# Reshaping a minibinder for a bacterial NadR/Ttd14 AAA domain-containing protein

Target sequence: MNPQSDNFFILTGGPGSGKTTLLSHLAGMGYHCMPEAGRAVIRQQERLGGAALPWNDKNAFARCMYEHDMAAYRRACAMTGLVFFDRGMIDVIAYLQLEQLPVPKCLQAAASRCRYHKTAFILPPWPQIYRNDHERRQDPPTAIATYKAMMKTYAQYGYTLVQVPCLPVAQRAAFILNEIAFRQTQEG

Starting binder: DREFNRAMERIFRRLEREFGEDEPLDNFWDLQAIFRAFRERNRGMSAEDAEEEMYEEARDFMRRAQ

Co-folded model of the target and the binder:
């Protein structure tokens, strides 16, 4: 019997990657999609007048994000079939590392214990922003650094990132679903 | 530090008014990366001097992401 967490696939990405459009497309196809923690925490804290915001207390913000992701992980365990995560606990760790903040031991333990499928998908930075009627020769250094930092963090936690090609959204979804189907045949 | 945090919040509010309430949140990770890189390039610049330029970089990104 394969655990339900074998169906948990993270989508992550750099700037301007089209991740939101892709997740909306997958949800429209009927797949379970778990929302991105950062946006959810910011909205909640603003409603409550809380201090756990990236422009106020980044450590508290990160703590709220990983609590959100832990709750989403638990909800997904009660589901059947594929579950797509719009980022996950690994992204919270990457955020802290990029902000040069300590990663709490409890988050490290949660990320090691609560596993997503070992294959995660990454959308490359700047896929459609740099249209080449007048080609821009490079992504901004920040987008490249963020992308590389995410790749490093995912590797540190034992994940393999598969790059999603720069294609129309339906073809991106098909690429992801085909990659998943191939791997489930191999794991089977 | 505190001054840059207030500047960042003001920039998010400006972007909300210009692009729509959820639009800067949809781009939160990208905007954070832009602000981080700006501050690294401009160590020593006051938050008051930095705010308008950080806003302009964020706005230009948001326009391209549309």
């Amino acid at each position: 019997m394969n655990p339900q967490s074998d169906n948990f696939f993270i989508l992550t990405g750099g700037p301007g990657s089209g991740k939101t459009t892709l997740l909306s497309h997958l949800a429209g196809m009927g797949y379970h999609c778990m929302p991105e923690a950062g946006r959810a925490v910011i909205r909640q804290q603003e409603r409550l007048g809380g201090a756990a915001l990236p422009w106020n207390d980044k450590n508290a913000f990160a703590r709220c994000m990983y609590e959100h992701d832990m709750a989403a992980y638990r909800r997904a365990c009660a589901m059947t079939g594929l579950v797509f995560f719009d980022r996950g606990m690994i992204d919270v760790i990457a955020y802290l590392q990029l902000e040069q903040l300590p990663v709490p031991k409890c988050l490290q333990a949660a990320a090691s214990r609560c596993r997503y499928h070992k294959t995660a998908f990454i959308l490359p930075p700047w896929p459609q922003i740099y249209r080449n009627d007048h080609e821009r020769r490079q992504d901004p250094p920040t987008a490249i650094a963020t992308y590389k930092a995410m790749m490093k963090t995912y590797a540190q936690y034992g994940y393999t990132l598969v790059q999603v090609p720069c294609l129309p959204v339906a073809q991106r979804a098909a690429f992801i679903l085909n990659e998943i189907a191939f791997r489930q045949t191999q794991e089977g | 530090d505190r001054e840059f945090n207030r500047a960042m919040e003001r920039i998010f509010r400006r972007l909300e008014r210009e692009f729509g309430e959820d639009e800067p949140l949809d781009n939160f990770w990208d905007l954070q990366a832009i602000f981080r890189a700006f501050r690294e390039r401009n160590r020593g610049m006051s938050a008051e001097d930095a705010e308008e330029e950080m806003y302009e970089e964020a706005r230009d990104f948001m326009r391209r992401a549309q």

Every structure and outcome here comes from a model's prediction, not from an experiment.

## Along the binder's helices

In trial 1, E9->I, D26->E, W29->Y and R36->A together seem to diminish predicted affinity sharply, so the starting design remains the current lead. Originally, W29 hydrogen-bonds to target E36 and lies against target R87, D91 and Y95, while D26 and R36 form salt bridges with target R39 and E99. The variant cannot be placed reliably, and no single mutation can be blamed.

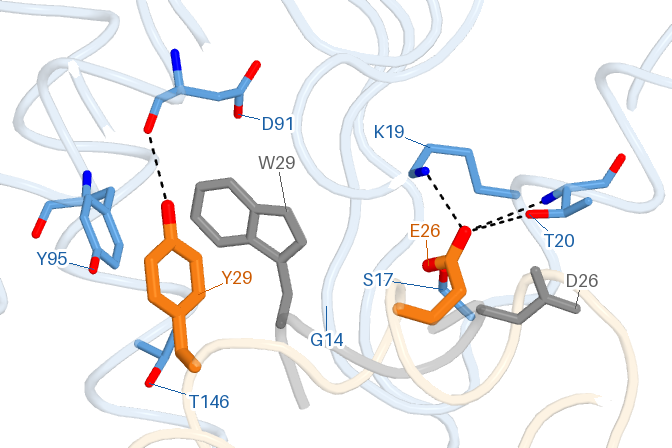
W29->Y and D26->E near target K19, T20, D91 and Y95, with old side chains gray, new ones orange and target residues blue. In every panel, a dashed line is a polar contact in that particular model; the text counts only contacts that most of the models share.

Trial 2 combines N5->W, R13->Y, D26->Y and F61->H, and the predicted consequence is greatly weakened binding. Again, no dependable arrangement emerges. Neutral tyrosines cannot replace the salt bridges from R13 and D26 to target E46 and R39, which may contribute.

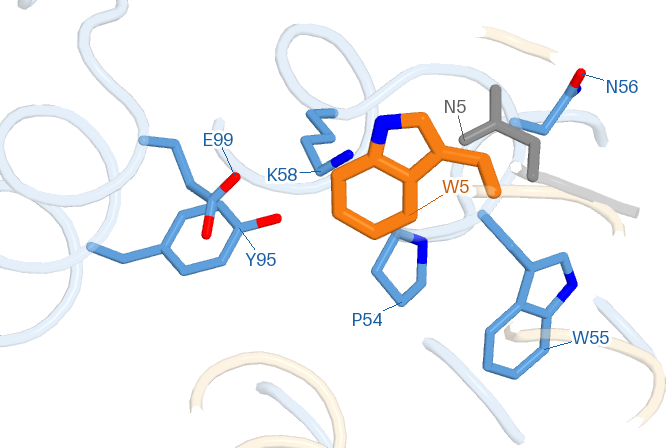
N5->W near target W55, N56 and K58, with the variant laid onto the earlier pose.

The N42->H variant of trial 3 is predicted to bind much like the current lead and is not kept. Neither side chain at this helix 2 position makes lasting contact with the target.

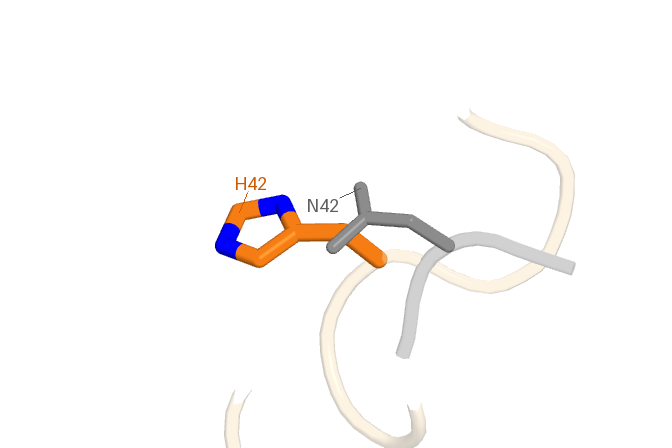
N42->H, with no target residue close enough to draw.

## Around target P54 and W55

In trial 4, F12->Y leaves the design binding about as well in the model, and is set aside. Both rings rest against target W55 from helix 1, so the added hydroxyl appears to matter little.

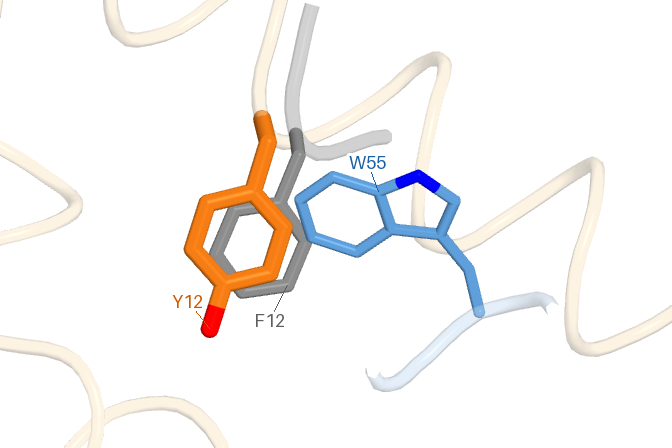
F12->Y beside target W55.

F28->I, in trial 5, strengthens predicted binding and gives a new current lead. On helix 2, phenylalanine touches target I42, P54 and F61, while isoleucine keeps only I42 and P54. Binder W29 loses its hydrogen bond to target E36, but binder Q32 now meets target P54 and hydrogen-bonds to target Y95. The smaller, branched side chain may let the helix settle more favorably.

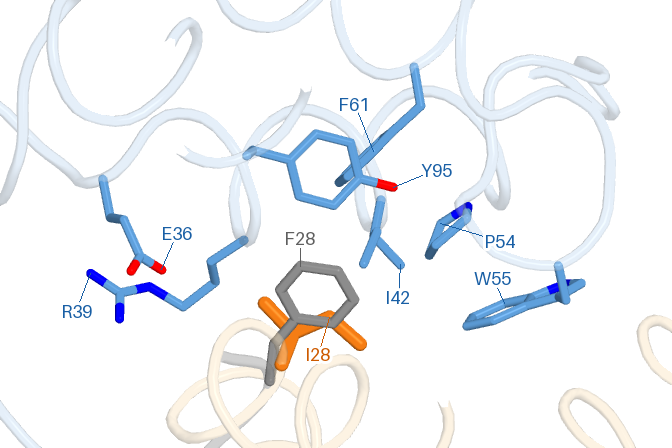
F28->I among target I42, P54, F61 and Y95.

In trial 6, N5->D, M8->F, F12->Y and A65->L seem to enhance predicted affinity, and all are carried forward. D5 stays against target W55 and adds a salt bridge to target K58. F8 reaches target P54 as well as W55, and Y12 keeps its W55 contact. On helix 3, L65 leans on target I129, whereas alanine only grazes the target. Both charge pairing and broader nonpolar contact could help, though their shares cannot be separated.

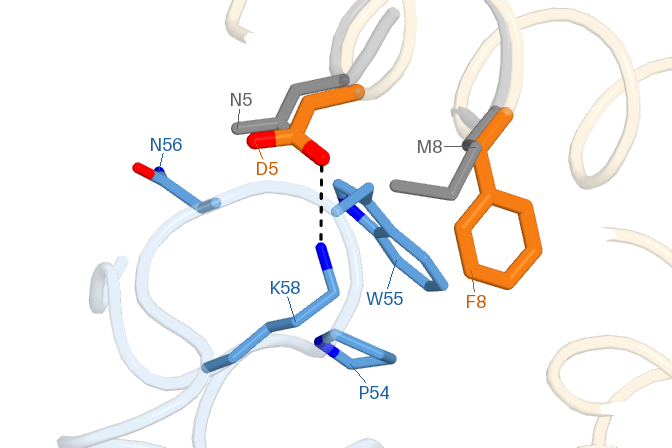
N5->D and M8->F near target P54, W55 and K58.

## Facing target E99 and T142

Trial 7 makes E9->K, D22->V, R36->Q and R64->E, with much weaker binding as the computed consequence. K9 still touches target W55, but V22 and Q36 forfeit the salt bridges to target R43 and E99, and E64 scarcely reaches target I129. The lost charge pairs are a plausible cause, despite new hydrogen bonds to target T20 and T146.

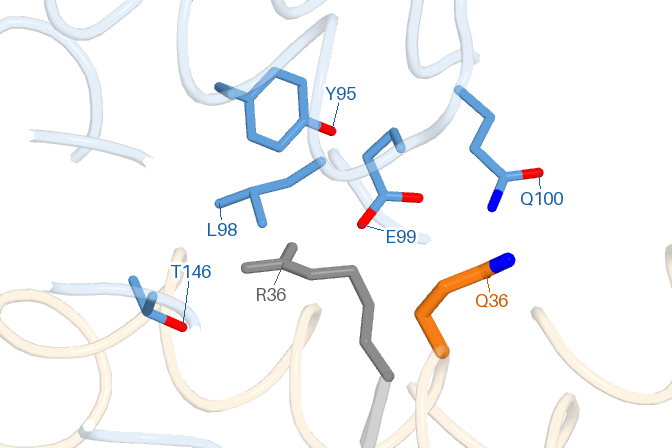
R36->Q near target L98, E99 and Q100.

The R36->M variant of trial 8 is predicted to be a far weaker binder than the current lead. Methionine still lies against target L98 and E99, but cannot form arginine's salt bridge with E99. Binder Q32 also loses its hydrogen bond to target Y95. Because this mutation comes alone, it suggests that position 36 needs a positive charge as well as a long side chain.

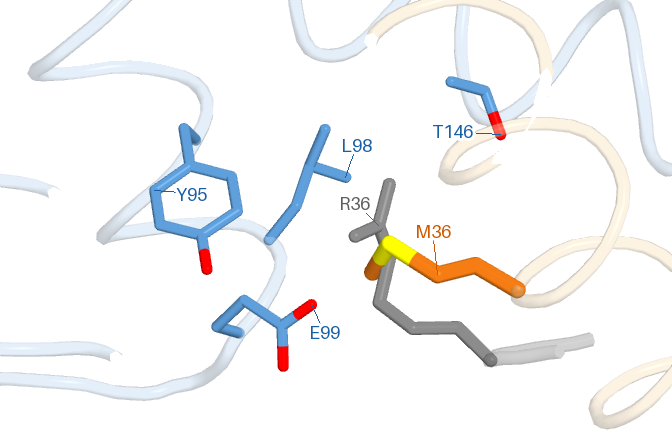
R36->M near target Y95, L98 and E99.

With A37->G in trial 9, the design is expected to bind about the same, and the current lead stands. Removing the methyl group removes most of the contact with target T142, which apparently contributes little.

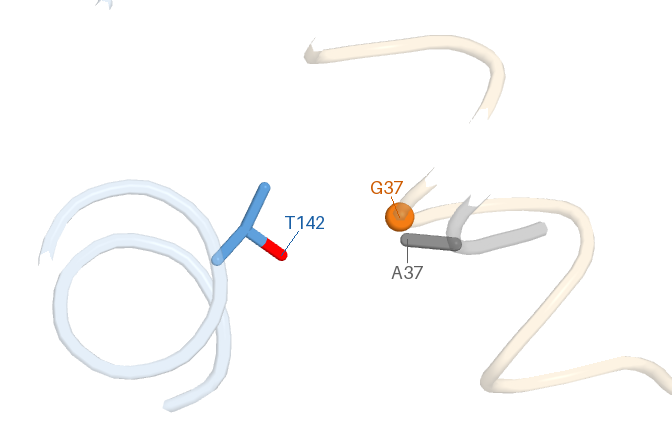
A37->G beside target T142.

## The middle of helix 2

In trial 10, R2->L, Y12->I, W29->Y and D30->L weaken modelled binding, and the binder shifts. Position 2 stays out of the interface, and I12 retains target W55. Y29 gives up target R87, but meets target M65 and hydrogen-bonds to the backbone of target D91. L30 extends beyond target P15 to T142, A143 and T146. These gains leave the decline without a clear explanation, though the smaller ring at 29 may fill its site less well.

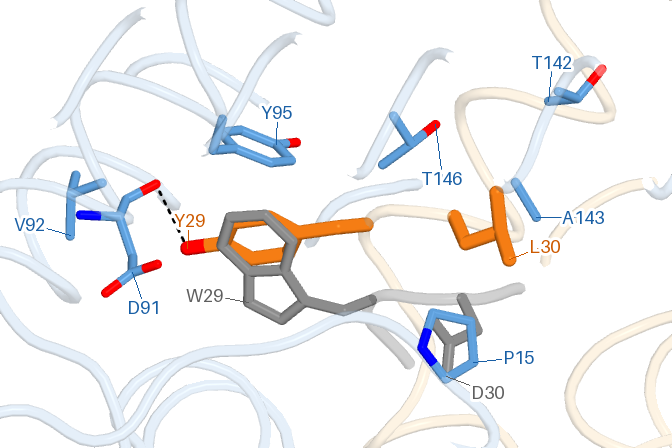
W29->Y and D30->L among target P15, D91, Y95 and T146.

Trial 11's E9->I, W29->E, Q32->I and A33->R seem to diminish predicted affinity, and the binder docks differently. E29 abandons tryptophan's contacts, pairing with target K58 but also approaching the like-charged target E99. I32 loses the hydrogen bond to target Y95, R33 finds no steady partner, and I9 spreads onto target E46 and L53. Exchanging a large ring for an acid beside target D91 may disfavor the original placement.

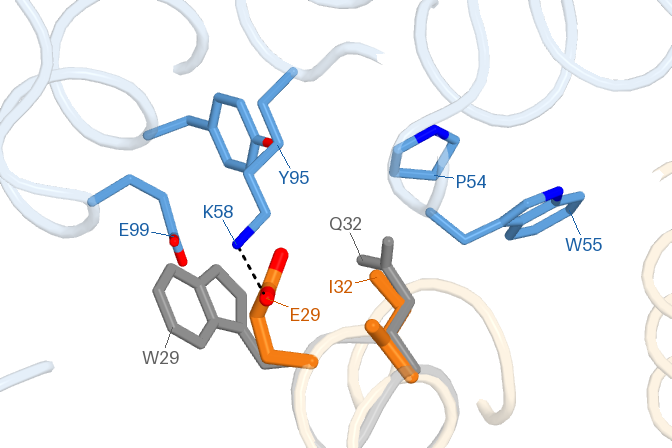
W29->E and Q32->I near target W55, K58 and E99, with the old binder laid onto the new pose.

Trial 12 brings E23->V, I34->L, A37->G and Y55->F, and the predicted result is severely weakened binding. Positions 23 and 55 have no steady target contact before or after, while L34 and G37 only brush the surface. Elsewhere, binder I28 loses target P54 and binder R36 lies less closely against target E99, but other contacts appear. The contacts do not account for so large a drop.

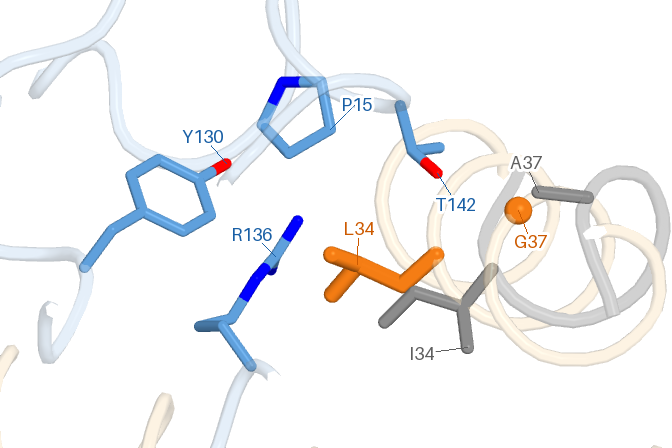
I34->L and A37->G near target P15, Y130 and T142.

## Across helices 1 and 2

In trial 13, the variant with F8->L, E9->N, R13->M and A37->I is computed to bind far more weakly than the current lead. Its placement is too uncertain to read new contacts. It lacks the ring that covers target P54 and W55 and the charge that pairs with target E46, and it adds bulk beside target T142. Any of these could matter.

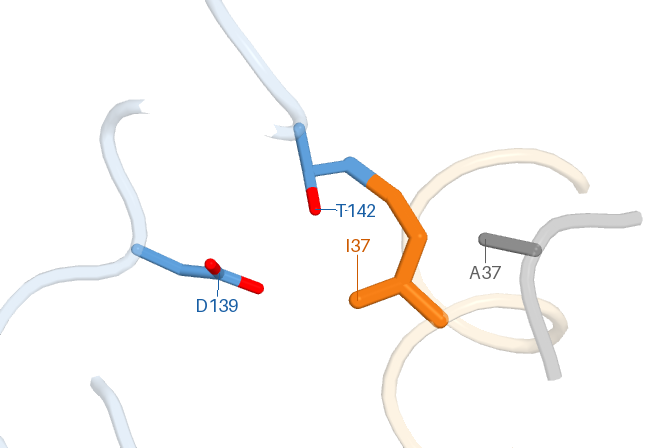
A37->I near target D139 and T142.

In trial 14, D5->V, E9->G, L25->Q and D30->L make the design bind much worse in the model. V5 loses the salt bridge to target K58, and G9 hardly reaches target W55. Q25 trades leucine's contacts with target I42 and R43 for contact with target G38 and a hydrogen bond to target E36. L30 gains target T142 and A143. As the binder shifts, its I28 also leaves target I42, so uncovering that nonpolar residue may be part of the cost.

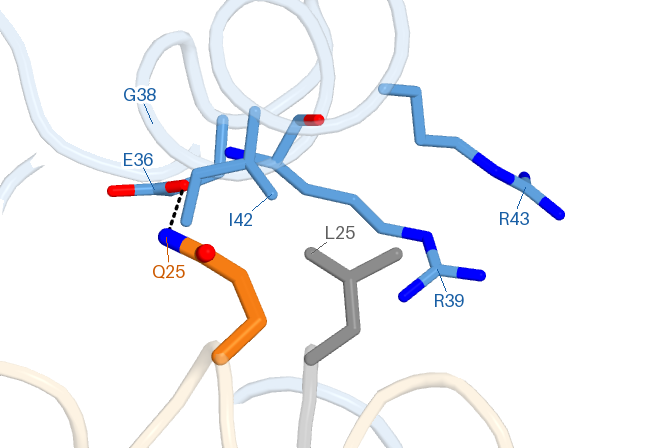
L25->Q among target E36, R39, I42 and R43.

D5->N, E9->L, D22->N and D26->A, in trial 15, greatly weaken predicted binding and leave no trustworthy placement. In the current lead, D5, D22 and D26 pair with target K58, R43 and R39. Asparagine keeps roughly aspartate's shape without its charge, and alanine keeps neither, so lost attraction to these basic residues is a reasonable reading.

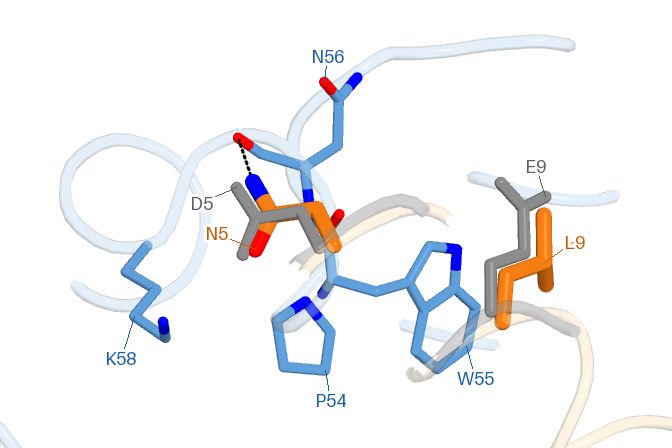
D5->N and E9->L near target W55, N56 and K58.

In trial 16, E9->K, Q32->M, A37->G and E48->A seem to enhance predicted affinity, and all join the current lead. M32 gives up glutamine's hydrogen bond but stays against target P54 and Y95 and adds target F61, a largely nonpolar setting that should suit methionine. Binder W29 regains its hydrogen bond to target E36 and meets target M65, while binder L25 and I28 lose target R43 and P54, respectively. K9 keeps target W55, G37 only skims target T142, and position 48 remains outside the interface. M32 is a plausible contributor, but is never tested alone.

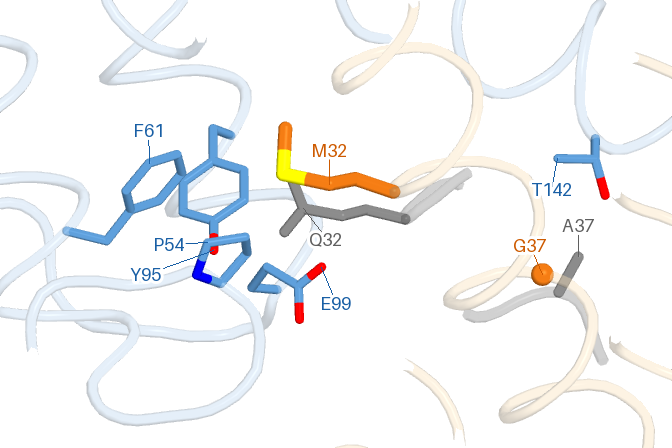
Q32->M and A37->G near target P54, F61, Y95 and T142.

## What this target wants

The design from trial 16 is the best overall, with far better predicted binding than the start. It carries N5->D, M8->F, E9->K, F12->Y, F28->I, Q32->M, A37->G, E48->A and A65->L.

Final binder: DREFDRAFKRIYRRLEREFGEDEPLDNIWDLMAIFRGFRERNRGMSAADAEEEMYEEARDFMRRLQ

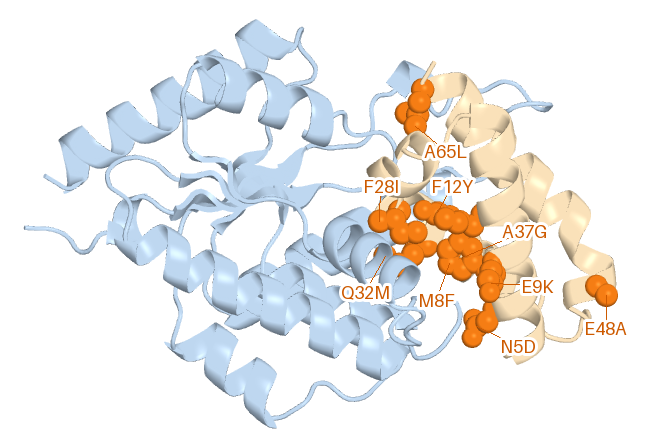
The final complex, with the target pale blue, the binder pale orange and side chains that differ from the start as orange spheres.

The predictions favor a nonpolar face on helix 2: L25 and I28 against target I42, W29 among target E36, M65, R87, D91 and Y95, and M32 against target P54, F61 and Y95. On helix 1, they favor designs with aromatic residues at 8 and 12 over target W55.

Around these contacts, they favor complementary charges: acids at binder positions 5, 22 and 26 for target K58, R43 and R39, and arginines at 13 and 36 for target E46 and E99. Single mutations support isoleucine over phenylalanine at 28 and arginine over methionine at 36, while the other preferences rest on combined changes.

The predictions argue against neutralizing those salt bridges, replacing W29 with a smaller or acidic residue, or making position 25 polar. Extra contacts alone are a poor guide, since several variants gain them and still lose predicted affinity.